# Minibinder design review: a Flavobacteriaceae Rieske domain-containing protein

The target is a Rieske domain-containing protein from Flavobacteriaceae.

Target sequence: MKHLWAIVLLALVLSCSSDTSNRNPYLQEVRFRFELNLNLPLYNNLQNIGNPVYVGNNGVGTRGAFVINTGSSFMAWEASCPNHVPNECSTMTIDGQNAVCSCEGYTYSLFTGQLLDRPDDGNRYHDLLFYRATQSGNVVIISN

Starting binder, 80 residues: LRLLRRIMFRIIRRLKRALKSMSKQQKGRAIFQQARALFQILRRLRQRLRRNPEARREIRQILREVNREFQEMMRRVNQQ

This is the structural model for those sequences.
Amino acid sequence: MKHLWAIVLLALVLSCSSDTSNRNPYLQEVRFRFELNLNLPLYNNLQNIGNPVYVGNNGVGTRGAFVINTGSSFMAWEASCPNHVPNECSTMTIDGQNAVCSCEGYTYSLFTGQLLDRPDDGNRYHDLLFYRATQSGNVVIISN
Amino acid sequence: LRLLRRIMFRIIRRLKRALKSMSKQQKGRAIFQQARALFQILRRLRQRLRRNPEARREIRQILREVNREFQEMMRRVNQQ
């Protein structure tokens, strides 16, 4: 019990580090604003918590975005794999609550943006690039 | 690491029991929150074990198994 408490407290202290603000060296910063109308059938999956949709409209991020309902709000993640410059296989695909890059087979959790199969080869690997998502009525606004 | 796997799956089993008394929306929220917590813990533990490649591989395997469990839980909720 006390050891579990100590581990939890230590994890909380490390969570306050903000070192997670690193820029992505492979993906240019793209400014955009796009409105998802939740009444459209294309976005039916967003009615359910944890069911992502792909938004591939022109001007949305580098290769589009994955949008997911968190239960309290929404999150949006860049659809271009964050571990190489954009190429022919960079646009990731949804697999349940994962995004999968077909170039290398990298798998990311859409719950956290985290690379789940991070290689252990001494190289630095990046998690998904985060975009802002806010809800206003029947519209979800994703932006950077 | 056998203890870590046991703890992770005990948490998952407790969550599954708690889900039985929840609405669909409550289930989704609880699963989402618990998944985020467990993934972050496993990532941090793996980062701290720089000099133990066997432990790092085992945590990577646990992460894969935990991910599969949360995907299955979410799939079942979405079929309601």

All structures and binding effects here come from computation, not from measurement.

## Helix 3 and the surface around target Phe111

With Gln71Phe and Asn78Tyr in place, the binder is predicted to fall far short of the parent, here the starting design. Both positions are in helix 3, where Gln71 hydrogen-bonds to the backbone of target Asp95 and Asn78 to target Asn51. The mutant docks differently: Phe71 lies against target Gly50, Ile68, Gln97 and Phe111, and Tyr78 against target Gly71 and Ser72. The rings may be too bulky for the original arrangement, though their effects cannot be separated.

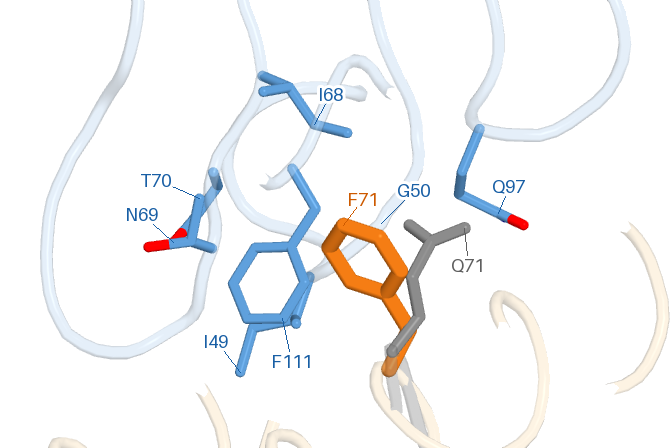
Gln71Phe near target Gly50, Ile68, Gln97 and Phe111, with the old binder laid onto the new pose, the old side chain gray, the new one orange and target residues blue. Throughout, dashed lines are the polar contacts of just the one model drawn; the text follows the consensus of the predictions, so the two can differ.

The Phe32Asp and Phe39Gln mutant's predicted affinity drops sharply. In the parent's helix 2, Phe32 nestles among target Ile49, Gly50, Ile68, Thr70, Met75 and Phe111, while Phe39 covers target Ser109, Phe111 and Thr112. The mutant has no reliable docking position. Polar side chains are probably poor replacements for rings on this largely hydrophobic surface.

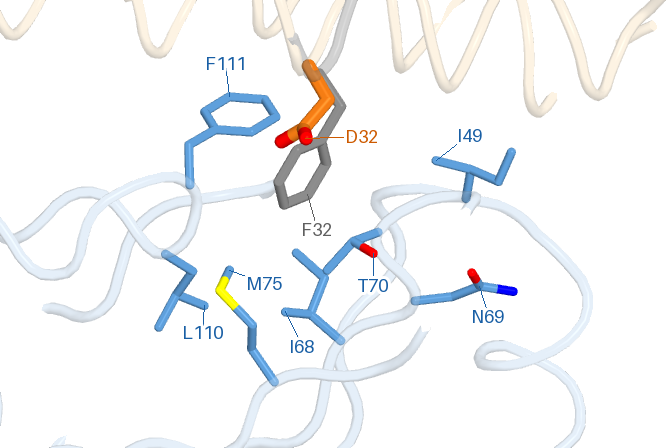
Phe32Asp near target Ile49, Ile68, Met75 and Phe111, with the mutant laid onto the parent's pose.

Phe32Asn with Gln71Pro is predicted to leave the binder much less able to bind, and again its placement is uncertain. Asparagine cannot match the ring's nonpolar surface, while proline cannot make glutamine's side-chain hydrogen bond and tends to kink a helix. Either could explain the loss.

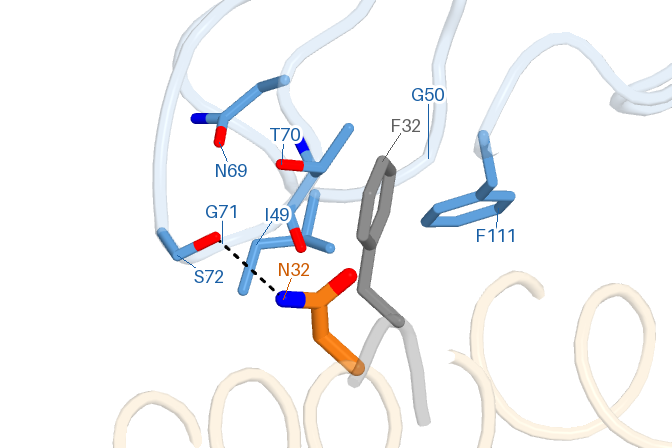
Phe32Asn near target Ile49, Gly50, Thr70 and Phe111.

Think of Gln71Asp alone as a clear downgrade to predicted binding. The shorter, charged side chain hydrogen-bonds to the backbone of target Gln97 instead of Asp95. Elsewhere, binder Phe32 loses contact with target Gly50, and the hydrogen bonds from binder Phe39 to target Gln114 and binder Asn78 to target Asn51 disappear. Aspartate may lack the reach, and its charge may sit badly near target Asp95.

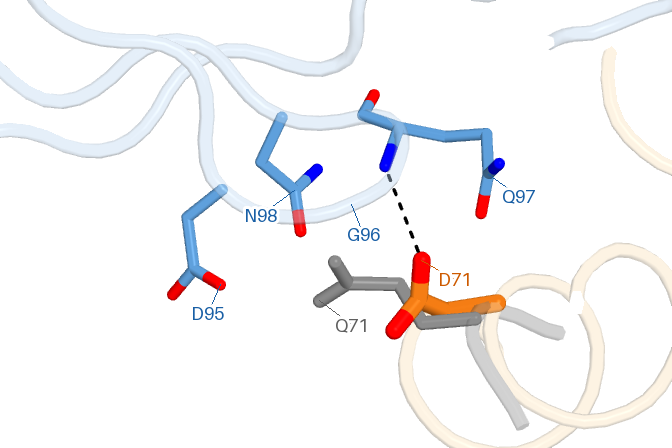
Gln71Asp beside target Asp95, Gly96, Gln97 and Asn98.

## The middle of helix 2 and the target's Asp95–Asn98 stretch

With Arg44Leu, the binder is expected to hold the target about as tightly as the parent does. Arg44 rests against target Leu14 and Ser15, near the target's N-terminus, whereas leucine touches target Ala11. The exchange seems to matter little, and it is not kept.

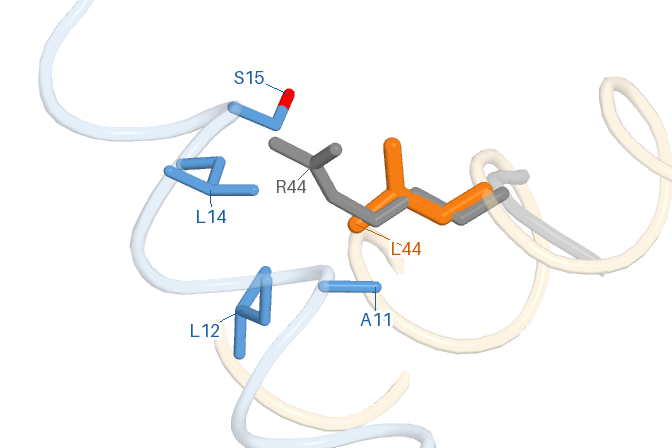
Arg44Leu near target Ala11, Leu12, Leu14 and Ser15.

For Phe39Leu with Ile41Thr, computed binding improves over the parent. Leu39 keeps the packing on target Phe111 and Thr112 but gives up the contact with Ser109 and the backbone hydrogen bond to Gln114. Binder Phe70 now reaches target Phe111 as well. Position 41 has no lasting target contact as either residue. A smaller hydrophobe at 39 may let the helices settle around Phe111, but this pair does not reveal which substitution helps. Both carry forward into the new parent.

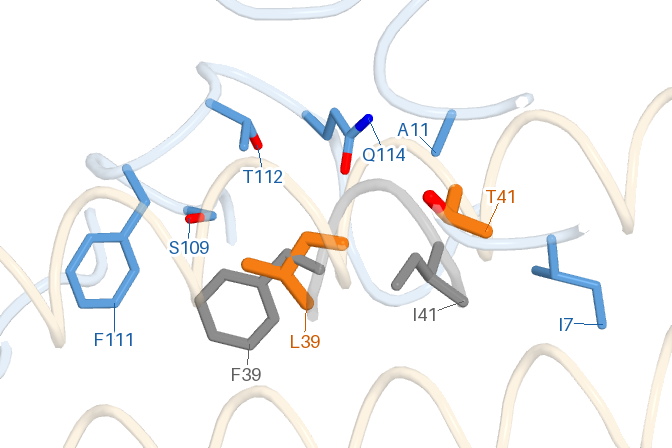
Phe39Leu and Ile41Thr with target Ile7, Ala11, Ser109, Phe111, Thr112 and Gln114.

With Gln71Leu in place, the binder is predicted to underperform this parent badly. Gln71 here hydrogen-bonds to target Asn98 and the Asp95 backbone; with leucine, no dependable complex emerges. Leucine cannot make those bonds, and its branched shape may fit poorly against this stretch.

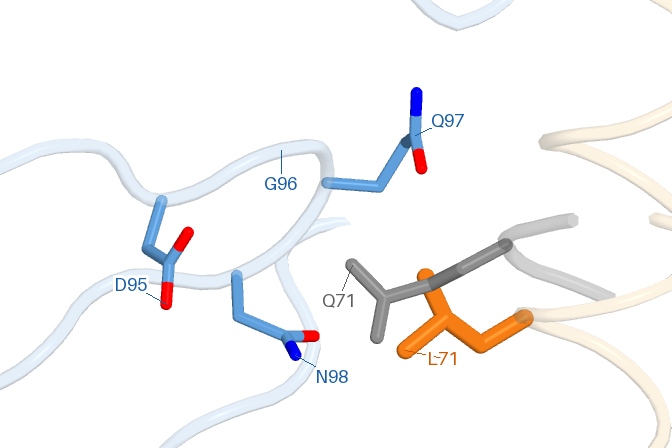
Gln71Leu beside target Asp95, Gly96, Gln97 and Asn98.

## The target's Asn48–Asn51 loop and Asp117

The Arg14Tyr and Lys24His mutant's predicted affinity is roughly maintained. Position 14, in helix 1, makes no persistent target contact before or after. Lys24, in helix 2, only grazes target Asn48, and histidine loses that touch. Binder Asn67 gains a hydrogen bond to target Ser109 without evident benefit, and the parent stays.

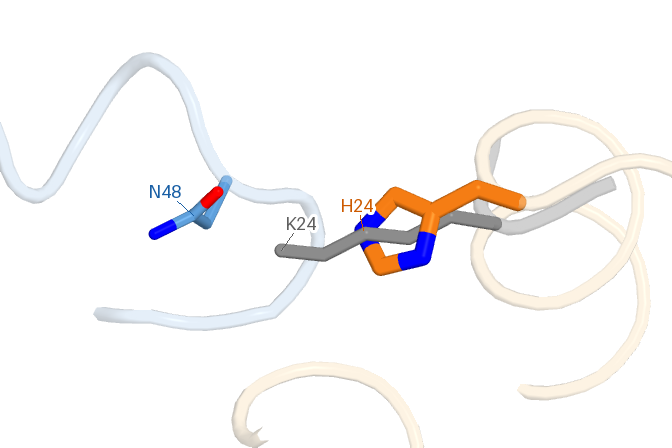
Lys24His near target Asn48.

Arg64Glu with Asn78Asp is predicted to leave the binder far less able to bind. Arg64, in helix 3, forms a salt bridge with target Asp117, whereas glutamate merely brushes target Leu116 and Asp117. Asp78 retains the hydrogen bond to target Asn51. The binder shifts, losing its Phe32 contact with target Gly50 and its Arg36 and Arg60 hydrogen bonds to the backbones of target Phe111 and Arg118, respectively. Repulsion between Glu64 and Asp117 is a plausible cause, though Asp78 may contribute.

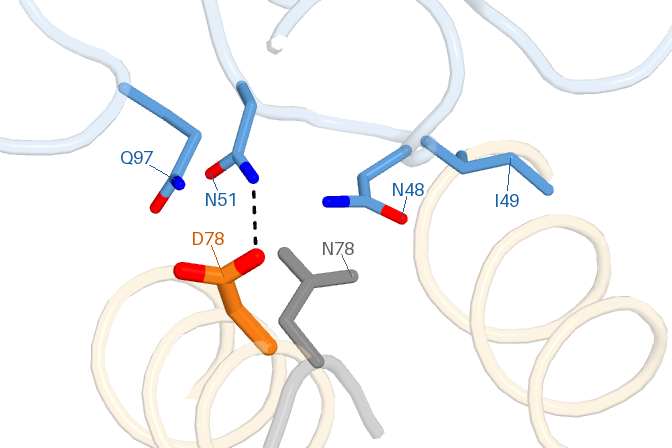
Asn78Asp near target Asn48, Ile49, Asn51 and Gln97.

Think of Gly28Asp as a major downgrade to computed binding. Gly28, in helix 2, just touches target Ile49, and the mutant cannot be placed with confidence. Glycine probably allows a close approach that a charged side chain obstructs, so even a faint contact can mark a sensitive position.

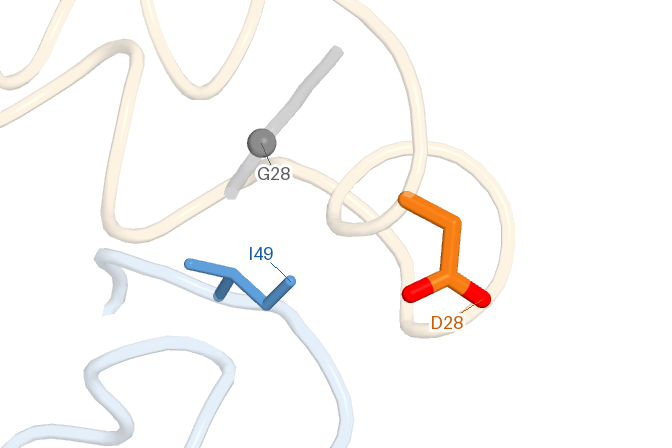
Gly28Asp near target Ile49, with the mutant laid onto the parent's pose.

With Gln25Glu and Arg44Glu, predicted binding is about as tight as the parent's. Position 25, in helix 2, skims target Ile49 as either residue, and position 44 now has no consistent contact with either charge. Both probably face enough solvent to tolerate an acid. Neither is kept.

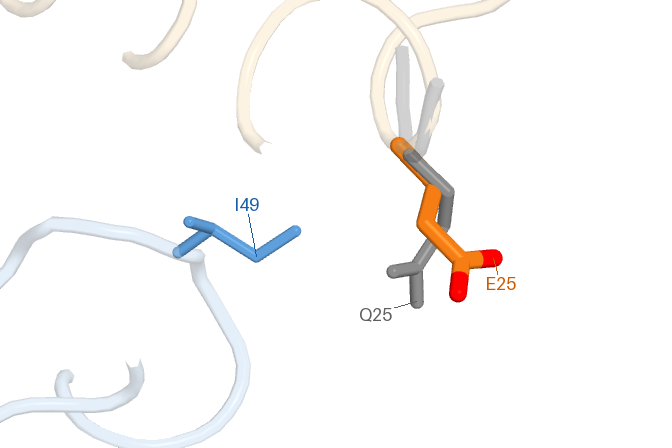
Gln25Glu near target Ile49.

For Lys24Leu, computed binding holds about steady. As with histidine, the light touch on target Asn48 goes and binder Asn67 gains a hydrogen bond to target Ser109. The lysine appears dispensable, but the parent is unchanged.

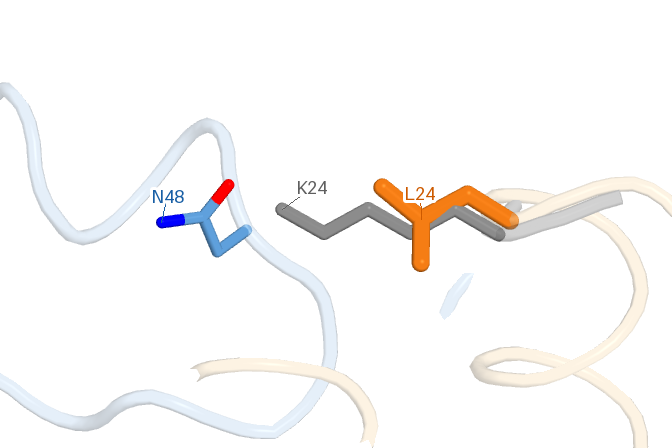
Lys24Leu near target Asn48.

With Arg29His and Ala35Lys in place, the binder is expected to perform far below the parent. In helix 2, Arg29 lies against target Ile49 and Gly71, and Ala35 against target Phe111. The mutant finds no convincing position. Histidine may be too short to replace arginine, or lysine too large and charged for alanine's place.

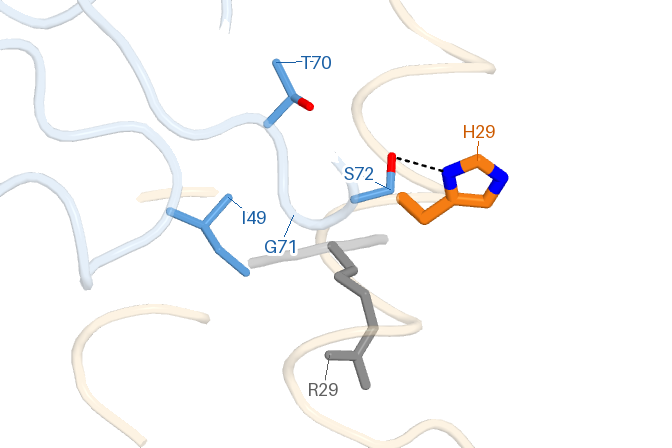
Arg29His near target Ile49, Thr70, Gly71 and Ser72.

The Asn78Arg mutant's predicted affinity falls steeply. The parent's Asn78 hydrogen-bonds to target Asn51, while the mutant yields no trustworthy arrangement. Arginine can donate hydrogen bonds too, but its length and charge may not suit a site that a short, neutral amide serves.

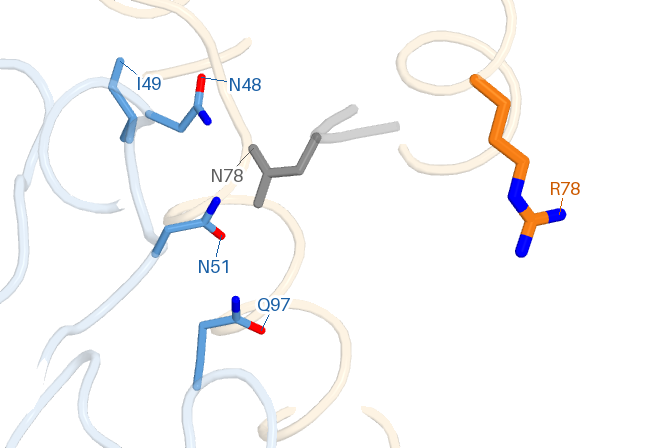
Asn78Arg near target Asn48, Ile49, Asn51 and Gln97, with the mutant laid onto the parent's pose.

## The target's Gly96–Asn98 stretch and Phe111–Asp120 loop

Gln71Met is predicted to leave the binder better able to bind. Glutamine's hydrogen bonds to target Asp95 and Asn98 give way to packing along target Gly96, Gln97 and Asn98. Binder Arg36, Arg46 and Arg64 gain packing on target Met75, Arg118 and Leu116, respectively, and binder Arg43 no longer sits near the like-charged target Arg118. Binder Arg56 stops packing on target Asp120, and binder Met74 on target Phe111. Since leucine and aspartate both fare worse than glutamine, the site seems to favor a long, flexible, uncharged side chain over hydrophobicity alone. This mutant becomes the parent.

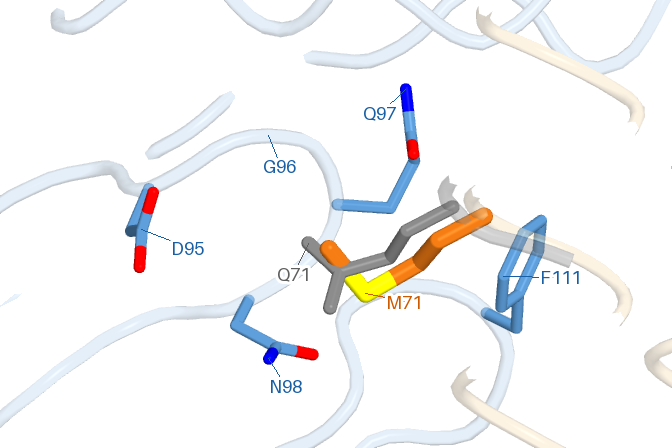
Gln71Met with target Asp95, Gly96, Gln97, Asn98 and Phe111.

Think of Leu39Phe with Arg60Lys as a clear step down in predicted binding. Both residues at 39 touch target Phe111 and Thr112 and make a backbone hydrogen bond to Gln114, with phenylalanine adding Ser109. Lys60, in helix 3, keeps arginine's packing on target Asp117 and hydrogen bond to the Arg118 backbone. The local contacts thus explain little, but the surrounding changes that came with Met71 all reverse, returning binder Arg43 toward target Arg118. The result fits a preference for leucine at 39, although Lys60 may be responsible. Neither substitution is kept.

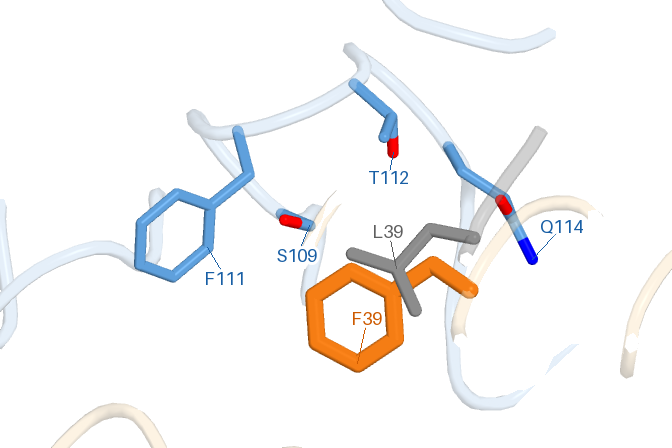
Leu39Phe near target Ser109, Phe111, Thr112 and Gln114.

## The resulting complex

The best design combines Phe39Leu, Ile41Thr and Gln71Met. It is predicted to bind far better than the starting design, with a confidently modelled interface.

Final sequence: LRLLRRIMFRIIRRLKRALKSMSKQQKGRAIFQQARALLQTLRRLRQRLRRNPEARREIRQILREVNREFMEMMRRVNQQ

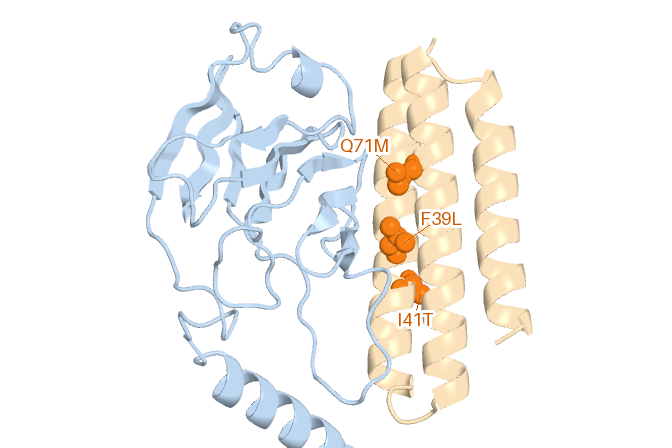
The whole final complex, with the target pale blue, the binder pale orange and side chains that differ from the start as orange spheres.

## What the target wants from a binder

The predictions favor a hydrophobic center around target Phe111, supplied by binder Phe32, Ala35, Leu39 and Phe70, with Arg36 hydrogen-bonding to its backbone. They support a large nonpolar residue at 32 and lean toward leucine at 39 and a small residue at 35, though these positions changed only in paired substitutions. Single substitutions give firmer support for glycine at 28, methionine at 71 and asparagine at 78.

Around this center, binder Arg43 and Arg56 form salt bridges with target Asp127 and Asp120, and binder Arg29 and Arg60 hydrogen-bond to the target backbone. Binder Leu63, Arg64 and Asn67 cover target Leu116, with Asn67 also bonding to target Asn98 and Ser109. Binder positions 14, 24, 25 and 44 tolerate the substitutions tried.

The predictions argue against aspartate at 28, leucine or aspartate at 71, and arginine at 78. Less certainly, they discourage polar residues at 32, lysine at 35, a ring or proline at 71, and an acid facing target Asp117.